Q: The target is toxin YoeB from Candidatus Uhrbacteria bacterium: MPPEILRITEKKHIIPYLEARQLMQQYEKVKAQLLSGDTFRTSFKELNPQNSGIWSFRINKQFRAHSIFNGNTLRVYKIDNHQ

The starting antibody Fv, numbered sequentially along each chain, is: VH: EVQLVESGGGLVKPGGSLKLSCAASGFTFSKFMMSWVRQSPEKRLEWVAEVSGDSSQIYYPDTLTGRFTISRDNAKNTLYLEMTSLRSEDTAMYYCASYRYFTEYWGQGTLVTVSA VL: DIVMTQSPSSLAVSVGEKVTMSCRSSQSLLDDDGKTSKLAWFQQKPGQSPKMLIYWASTRYSGVPDRFTGSGSGTDFTLTISSVQAEDLAVYYCKQFKDDYTFGGGTKLEIK

Predicted starting complex, target first:
């Protein structure tokens, strides 16, 4: 079971990456859903292998965020271009 | 200890209205998605409504006619379902459920019977 | 709307026997990652509310015994109980969560 998410933060390159691809509106919506505890619509899940400590969530059909916990902060470190 | 306690069920005539409540304790209510799921006398389960922790996201299945309204009061740790224009096919046990990520809780249900 | 079909509608087994039950969806439940299926299994014991057993088709919910195994992908899914216990008497439901939520009709497991 993951820690409670009190805050979502991004490594410094993430926001520019999203802005360049016009993904910020979708990303902000998904962050709001995650902070509300929505696992299913955000596809929030821990990546394989089991206990990797790496958590993904869906931005849209093509893009996912990869993240790790530091306490109750979920830190996004990578945007994965899936397709 | 987590508890979800539904109330407000009962016998109503077709066309009537009823407001269900679900009192929550033992977890941080405002951070959980809350939903209503009903179970018919034939034991079929049907999702009825869902609301996010801050009420910013509200969801209903396309198959319902818009007769039901979900809401929550985080100051009172209470979830609501307002039902109007009730029909015999709305007769069911109504369960309150909550989830956050991979944690899910269910109440024990409140019975709504719609009969002439 | 995604229709979920379960079979059999009921079955009876003795304690210690292996049980399998089937759930089929009218549409693929694969997530956009092409790897995980948006399918959950629930157990409802007599007089109780449903409880989650399995999510993502094969991941056990916290506290669920390892005799419960979810398998399958896409449109065809199986719940297996490797050695049935007396307390496993219940109706088992599958639920898709790809597009809204839809439950199957249930499989009633009885103990001989």
């Amino acid at each position: 079971m993951p820690p409670e998410i009190l805050r979502i933060t991004e490594k410094k390159h993430i926001i520019p990456y999203l802005e360049a691809r016009q993904l910020m509106q979708q990303y902000e919506k998904v962050k709001a859903q995650l902070l509300s505890g929505d696992t299913f619509r955000t596809s929030f899940k821990e990546l394989n292998p089991q206990n990797s400590g790496i958590w993904s969530f869906r931005i849209n059909k093509q893009f996912r965020a990869h993240s790790i916990f530091n306490g109750n902060t979920l830190r996004v470190y990578k945007i994965d271009n899936h397709q | 200890e987590v508890q979800l306690v539904e109330s407000g069920g009962g016998l109503v005539k077709p066309g009537g209205s009823l407001k269900l409540s679900c009192a929550a304790s033992g977890f941080t209510f405002s951070k959980f998605m809350m939903s209503w799921v009903r179970q018919s006398p034939e034991k079929r389960l049907e999702w009825v409504a869902e609301v996010s922790g801050d009420s910013s996201q509200i969801y209903y299945p396309d198959t319902l006619t818009g007769r039901f309204t979900i809401s929550r009061d985080n100051a009172k740790n209470t979830l609501y379902l307002e039902m109007t224009s009730l029909r015999s096919e709305d007769t069911a046990m109504y369960y309150c459920a909550s989830y956050r990520y991979f944690t899910e809780y269910w109440g024990q249900g409140t019975l709504v019977t719609v009969s002439a | 709307d995604i229709v979920m079909t379960q079979s059999p509608s009921s079955l009876a087994v003795s304690v210690g026997e292996k049980v399998t039950m089937s759930c089929r969806s009218s549409q693929s439940l694969l997530d956009d990652d092409g790897k995980t299926s948006k399918l959950a299994w629930f157990q409802q014991k007599p007089g109780q509310s449903p409880k989650m057993l399995i999510y993502w088709a094969s991941t056990r919910y916290s506290g669920v015994p390892d005799r419960f195994t979810g398998s399958g992908s896409g449109t065809d899914f199986t719940l297996t109980i490797s050695s049935v216990q007396a307390e496993d008497l219940a109706v088992y439901y599958c639920k898709q969560f790809k597009d809204d939520y839809t439950f199957g009709g249930g499989t009633k497991l009885e103990i001989k």

A: Every structure and binding outcome here is computed by a prediction model, not measured.

Q: The first mutant is heavy-chain Arg100Lys + Tyr101Leu. Arg100 only grazes the target, while Tyr101 rests on target Ile5 and Gly37 and hydrogen-bonds to Leu34, Gly37 and Thr39. What happens?

A: The pair is predicted to be harmless, and the starting design remains the incumbent. Leu101 keeps the main-chain bonds to Gly37 and Thr39 and packs against Pro2, Ile5 and Phe44. Lys100 gains a salt bridge to target Glu4 as heavy-chain Lys31 loses one, so gains and losses may cancel.

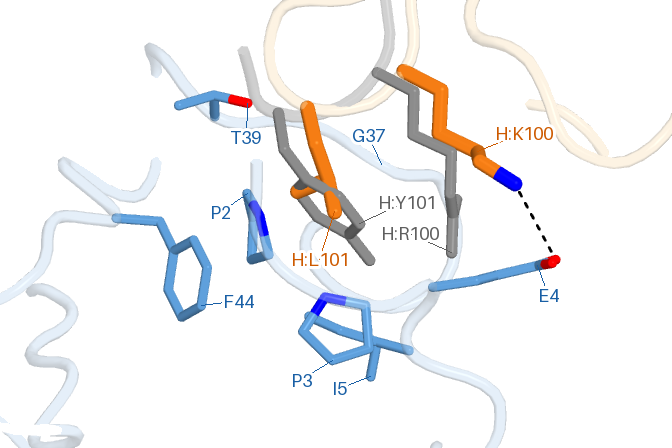
Heavy-chain Arg100Lys + Tyr101Leu near target Glu4, Ile5 and Gly37, with old side chains gray, new ones orange and target residues blue. These views use one predicted model apiece and draw its polar contacts as dashes; a bond that most other predictions lack is treated as absent in the text.

Q: What about heavy-chain Phe32Asn, where the phenylalanine has no steady target contact?

A: By the model, binding is about as likely as before, so the incumbent stays. Asn32 merely brushes target Ser36.

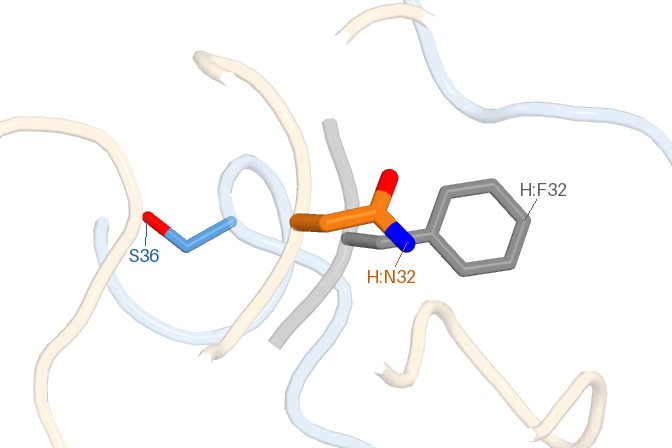
Heavy-chain Phe32Asn with target Ser36.

Q: And heavy-chain Phe32Tyr, adding a hydroxyl to that same ring?

A: It is predicted to be harmless and is not kept. Tyr32 also just grazes Ser36, suggesting that this position contributes little.

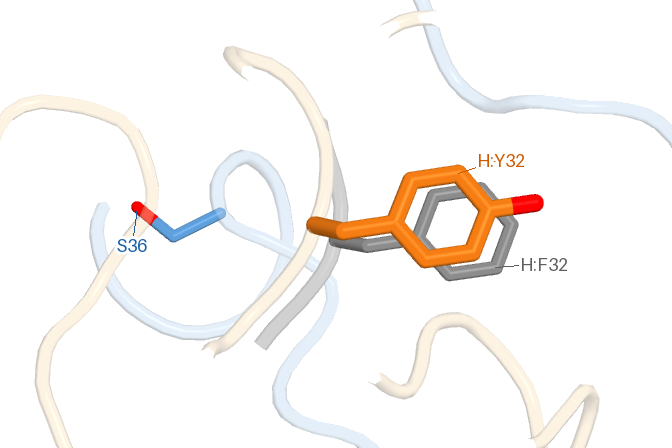
Heavy-chain Phe32Tyr beside target Ser36.

Q: Next is heavy-chain Tyr99Arg + light-chain Lys35Tyr. Tyr99 hydrogen-bonds to target Asp38 and leans on Phe40; Lys35 makes no lasting contact.

A: This mutant is more likely to bind, by the model, and becomes the incumbent. Arg99 forms a salt bridge with Asp38 and still touches Phe40, although it sits near the like charge of target Arg41. Tyr35 skims Leu47 and Asn48. The charge pairing is a plausible cause, but neither mutation is tested alone.

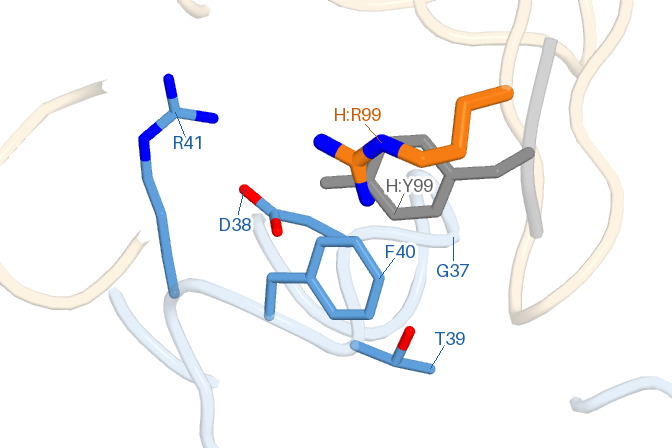
Heavy-chain Tyr99Arg with target Asp38, Phe40 and Arg41.

Q: How does heavy-chain Met33Leu + Phe102Tyr fare? Met33 lies against target Asp38, and Phe102 against Met1, Pro2 and Thr39.

A: The pair is predicted to be helpful, and both mutations are carried forward. Leu33 touches Gly37 as well as Asp38. Tyr102 keeps the old ring's contacts, adds Phe40 and hydrogen-bonds to the backbone of Phe44. Its hydroxyl probably anchors the ring, though Leu33 may share the credit.

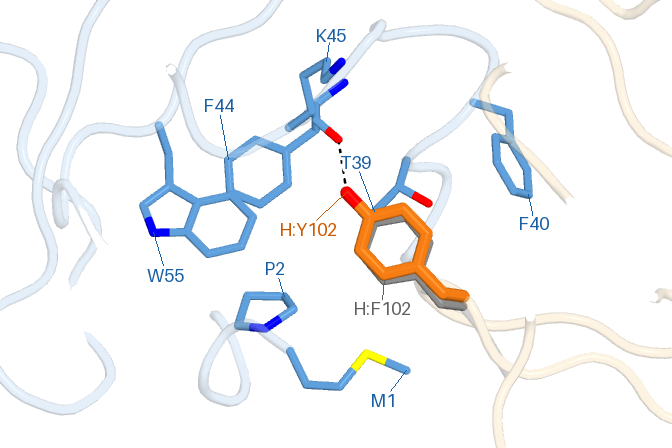
Heavy-chain Phe102Tyr among target Met1, Pro2, Thr39, Phe40 and Phe44.

Q: Now heavy-chain Tyr101Ile. The tyrosine currently packs against target Glu4, Ile5, Gly37 and Thr39, and hydrogen-bonds to Ile5's backbone.

A: The model makes this one less likely to bind, so Tyr101 stays. Isoleucine preserves the main-chain bonds and touches Pro2, but loses Glu4 and Ile5; heavy-chain Lys31 also loses its bridge to Glu4. Those losses may explain it. Leucine was tolerated earlier, but in another background and alongside Lys100.

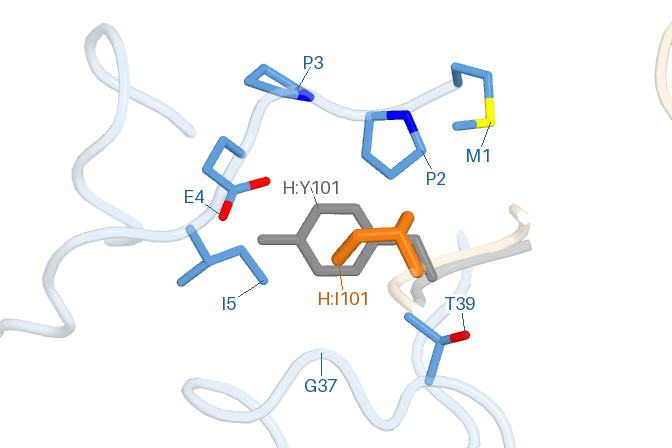
Heavy-chain Tyr101Ile near target Pro2, Glu4, Ile5, Gly37 and Thr39.

Q: What of heavy-chain Gln57Ser + Tyr102Trp? Gln57 touches target Gln33 and hydrogen-bonds to Ser36, while Tyr102 bonds to Phe44's backbone.

A: Together they are predicted to be harmful and are dropped. Ser57 no longer reaches the target. Trp102 packs against Met1, Pro2, Thr39 and Phe44 without the backbone bond. Either lost hydrogen bond could matter.

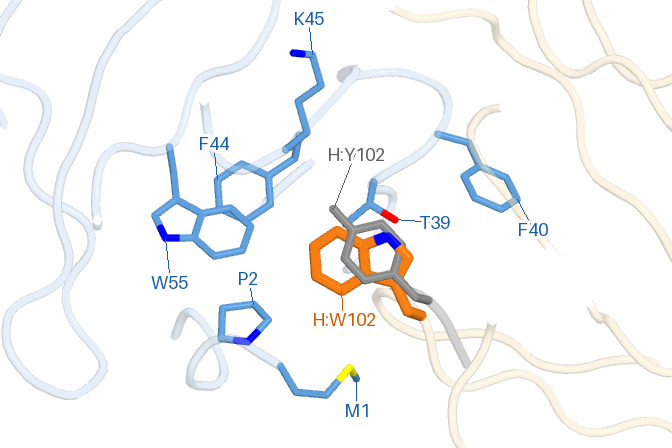
Heavy-chain Tyr102Trp with target Met1, Pro2, Thr39 and Phe44.

Q: Consider heavy-chain Leu33Val + light-chain Asp32Ser. Leu33 covers target Gly37 and Asp38. Asp32 pairs with Arg58, touches Lys61 and bonds through its backbone to His82.

A: This mutant is far less likely to bind, by the model, and the incumbent stands. Val33 retains only Asp38. Ser32 keeps His82 and bonds to Arg64, but gives up Arg58 and Lys61. Both shorter side chains may leave gaps, and their effects cannot be separated.

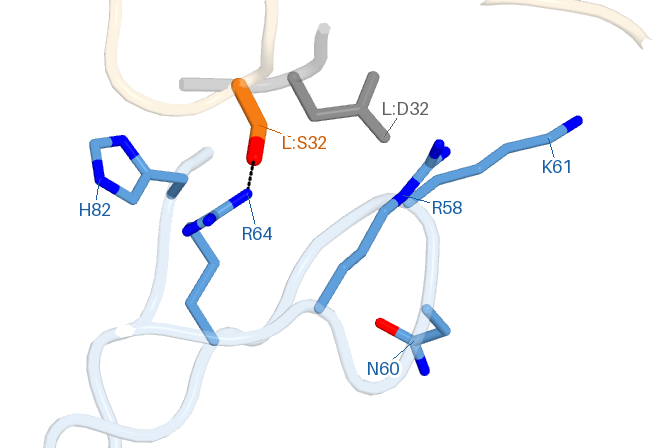
Light-chain Asp32Ser near target Arg58, Lys61, Arg64 and His82.

Q: And heavy-chain Leu33Phe + Gln57Leu, replacing the leucine over target Gly37 and Asp38 and the glutamine bonded to Ser36?

A: The prediction is that they are very harmful, so neither is kept. Phe33 spreads over Ser36, Gly37 and Asp38, while Leu57 touches Gln33 but cannot hydrogen-bond to Ser36. The ring may crowd this patch, or the missing bond may be responsible.

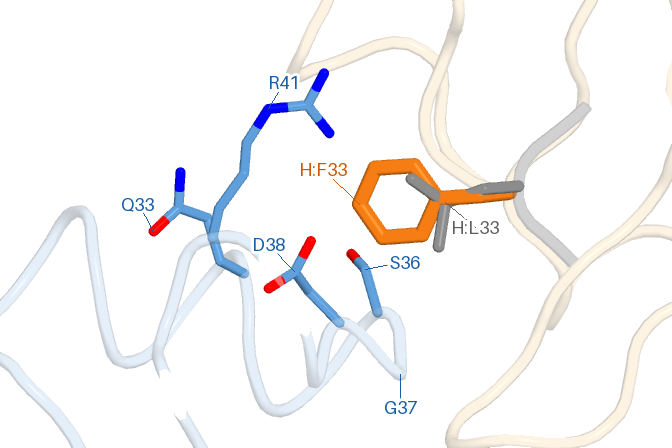
Heavy-chain Leu33Phe over target Ser36, Gly37 and Asp38.

Q: What if heavy-chain Leu33Pro alone changes that contact with target Gly37 and Asp38?

A: Binding becomes much less likely, by the model, and Leu33 stays. Proline only grazes Ser36, and heavy-chain Gln57 loses its hold on Gln33 and Ser36. With its constrained backbone and no amide hydrogen, proline may reshape the loop as well as removing packing.

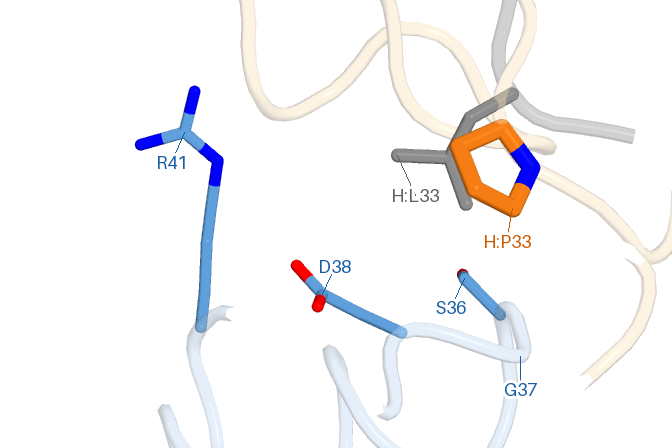
Heavy-chain Leu33Pro near target Ser36, Gly37 and Asp38.

Q: Next comes heavy-chain Ser52Lys + Tyr102Gly. Ser52 lightly touches target Ser36; Tyr102 contacts Met1, Pro2, Thr39, Phe40 and Phe44.

A: This combination is predicted to be very harmful and is set aside. Gly102 keeps only a faint contact with Met1. Lys52 presses against Ser36, and heavy-chain Gln57 loses its contacts there. Both the missing ring and the added bulk could contribute.

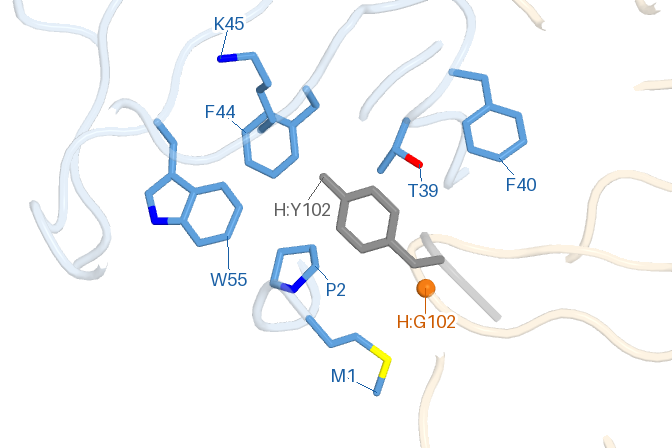
Heavy-chain Tyr102Gly with target Met1, Pro2, Thr39, Phe40 and Phe44.

Q: How about heavy-chain Gln57Arg + light-chain Tyr35Pro? Gln57 holds target Gln33 and Ser36, and Tyr35 skims Lys45, Leu47 and Asn48.

A: By the model, the mutant is less likely to bind, leaving the incumbent in place. Arg57 keeps Gln33 but loses the Ser36 bond, as serine and leucine did. Pro35 has no steady contact and may alter its loop. The pattern suggests glutamine suits position 57, although each replacement came with another mutation.

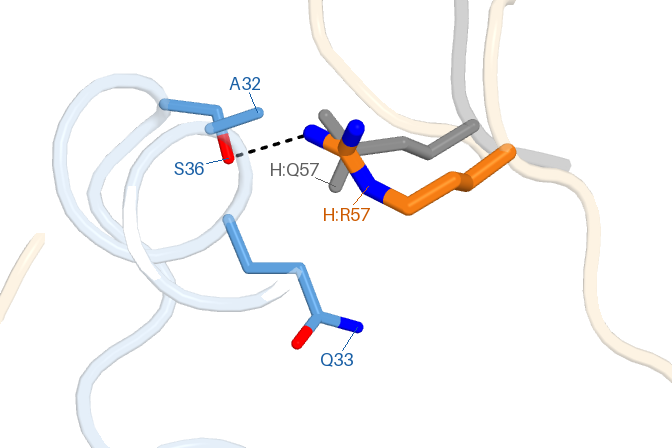
Heavy-chain Gln57Arg near target Ala32, Gln33 and Ser36.

Q: Take heavy-chain Tyr59His + light-chain Trp56Leu. Tyr59 bonds to target Gln33 and packs against Arg41; Trp56 lies across Phe40, Ser43 and Lys45.

A: They are predicted to be strongly harmful and are not adopted. His59 keeps Arg41 but loses the Gln33 bond, and Leu56 scarcely reaches Lys45. The large aromatics probably supply reach and surface that smaller residues lack, though their separate shares are unknown.

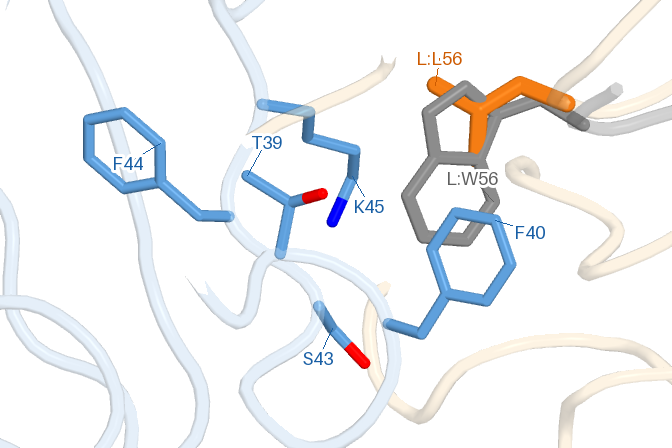
Light-chain Trp56Leu beside target Phe40, Ser43 and Lys45.

Q: What does light-chain Asp32Asn do? The aspartate has its salt bridge to target Arg58, plus contacts with Lys61 and His82.

A: It is predicted to be helpful, giving a new incumbent. Asn32 gives up the salt bridge but hydrogen-bonds to the backbones of Asn60, Lys61 and Phe63, and to Arg64, while keeping His82. Unlike a carboxylate, an amide can donate hydrogen bonds as well as accept them, which likely suits this loop. Neighboring light-chain Asp31 now pairs with Arg58.

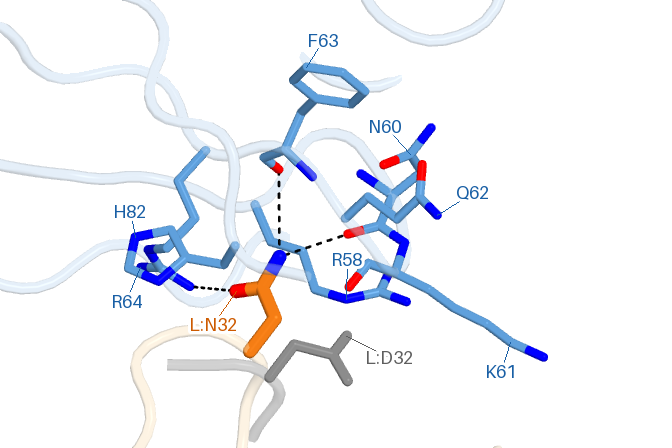
Light-chain Asp32Asn with target Arg58, Asn60, Lys61, Phe63, Arg64 and His82.

Q: In this background, what does heavy-chain Tyr101Ile do? The tyrosine packs against target Met1, Glu4, Gly37 and Thr39 and still bonds to Ile5's backbone.

A: Here it makes binding far less likely, by the model, and is again dropped. Isoleucine keeps the main-chain bonds and gains Pro2, but once more loses Glu4 and Ile5. The contacts do not explain the larger penalty.

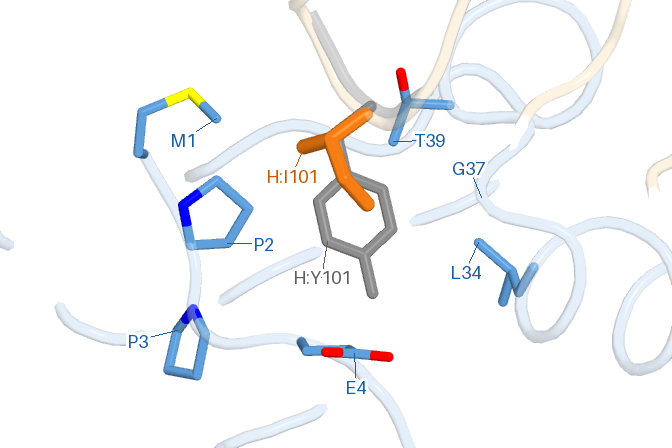
Heavy-chain Tyr101Ile among target Met1, Pro2, Glu4, Gly37 and Thr39.

Q: And heavy-chain Tyr101Phe, removing only the hydroxyl from the residue bonded to target Ile5?

A: That is predicted to be harmful, so tyrosine remains. Phe101 packs against Ile5, Gly37 and Thr39, but loses the Ile5 hydrogen bond and the Met1 and Glu4 contacts. In this background, the hydroxyl appears to help position the ring.

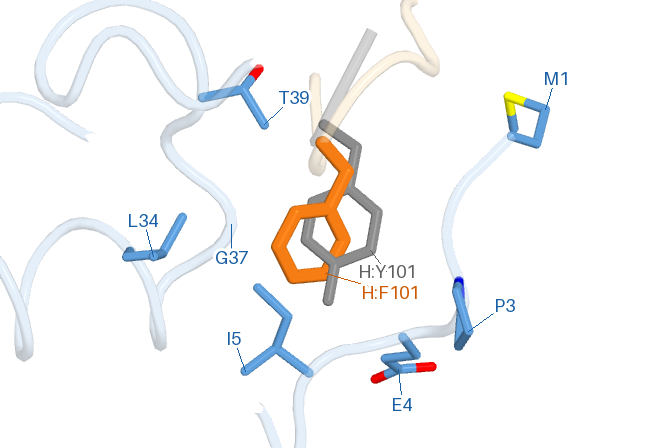
Heavy-chain Tyr101Phe near target Met1, Glu4, Ile5, Gly37 and Thr39.

Q: What about heavy-chain Glu50Asp? Glu50 forms a salt bridge with target Arg41 and lies near the like charge of Asp38.

A: The model rates it less likely to bind, and Glu50 is retained. Asp50 still pairs with Arg41 and is no longer close to Asp38, so its contacts do not explain the loss. The shorter side chain may impose poorer geometry.

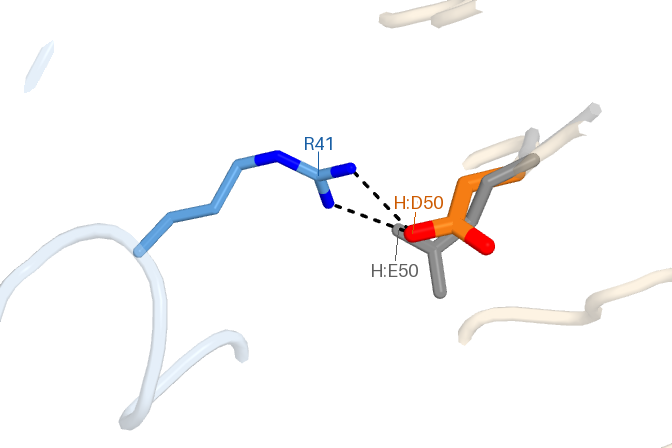
Heavy-chain Glu50Asp with target Arg41.

Q: And heavy-chain Ser52Lys by itself, where serine just brushes target Ser36?

A: It is predicted to be very harmful and is discarded. Lys52 packs against Ser36, while heavy-chain Gln57 loses Ala32, Gln33 and Ser36. The long side chain probably displaces this neighbor, so it could account for much of the earlier loss alongside Tyr102Gly.

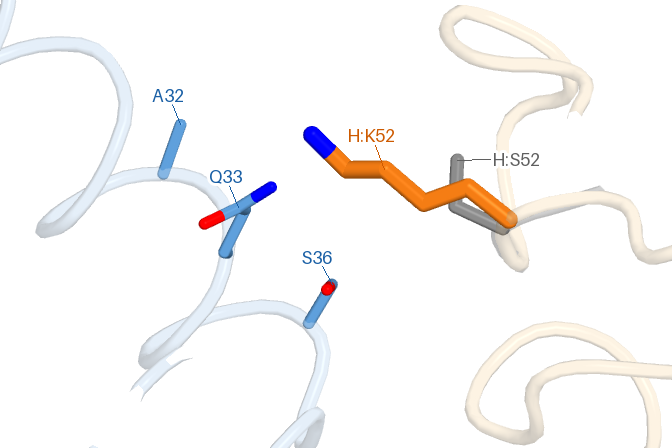
Heavy-chain Ser52Lys near target Ala32, Gln33 and Ser36.

Q: Which design comes out best overall?

A: The one carrying heavy-chain Met33Leu + Tyr99Arg + Phe102Tyr and light-chain Asp32Asn + Lys35Tyr. By the model, it is far more likely to bind than the start, and its interface is confidently predicted.

Its sequence is: VH: EVQLVESGGGLVKPGGSLKLSCAASGFTFSKFLMSWVRQSPEKRLEWVAEVSGDSSQIYYPDTLTGRFTISRDNAKNTLYLEMTSLRSEDTAMYYCASRRYYTEYWGQGTLVTVSA VL: DIVMTQSPSSLAVSVGEKVTMSCRSSQSLLDNDGYTSKLAWFQQKPGQSPKMLIYWASTRYSGVPDRFTGSGSGTDFTLTISSVQAEDLAVYYCKQFKDDYTFGGGTKLEIK

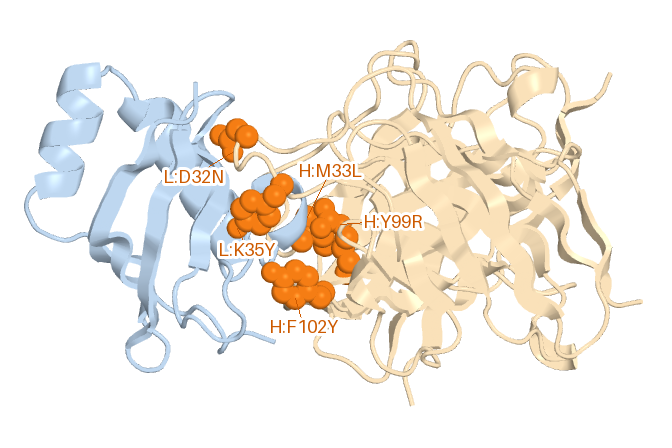
The whole final complex, with the target pale blue, the binder pale orange and side chains that differ from the start as orange spheres.

Q: What does this target want from a binder?

A: The predictions favor tyrosines at heavy-chain 101 and 102, packing around the target's N-terminus and Thr39 while bonding to the backbones of Ile5 and Phe44. At light-chain 32, they favor asparagine, which bonds along target Asn60 to Arg64, with Asp31 beside it to meet the arginines.

They also favor glutamate at heavy-chain 50 for target Arg41. With less certainty, because these changed in pairs, they favor heavy-chain Arg99 opposite Asp38, Gln57 and Tyr59 along the Gln33 helix, and light-chain Trp56 across Phe40 and Lys45. Heavy-chain 33 fares best with leucine, and 52 with its small serine, while heavy-chain 32 tolerates change.

The predictions argue against proline at heavy-chain 33, lysine at 52, a shorter acid at 50, and isoleucine or phenylalanine at 101. They also caution against adding a contact at the expense of a neighbor's hydrogen bonds.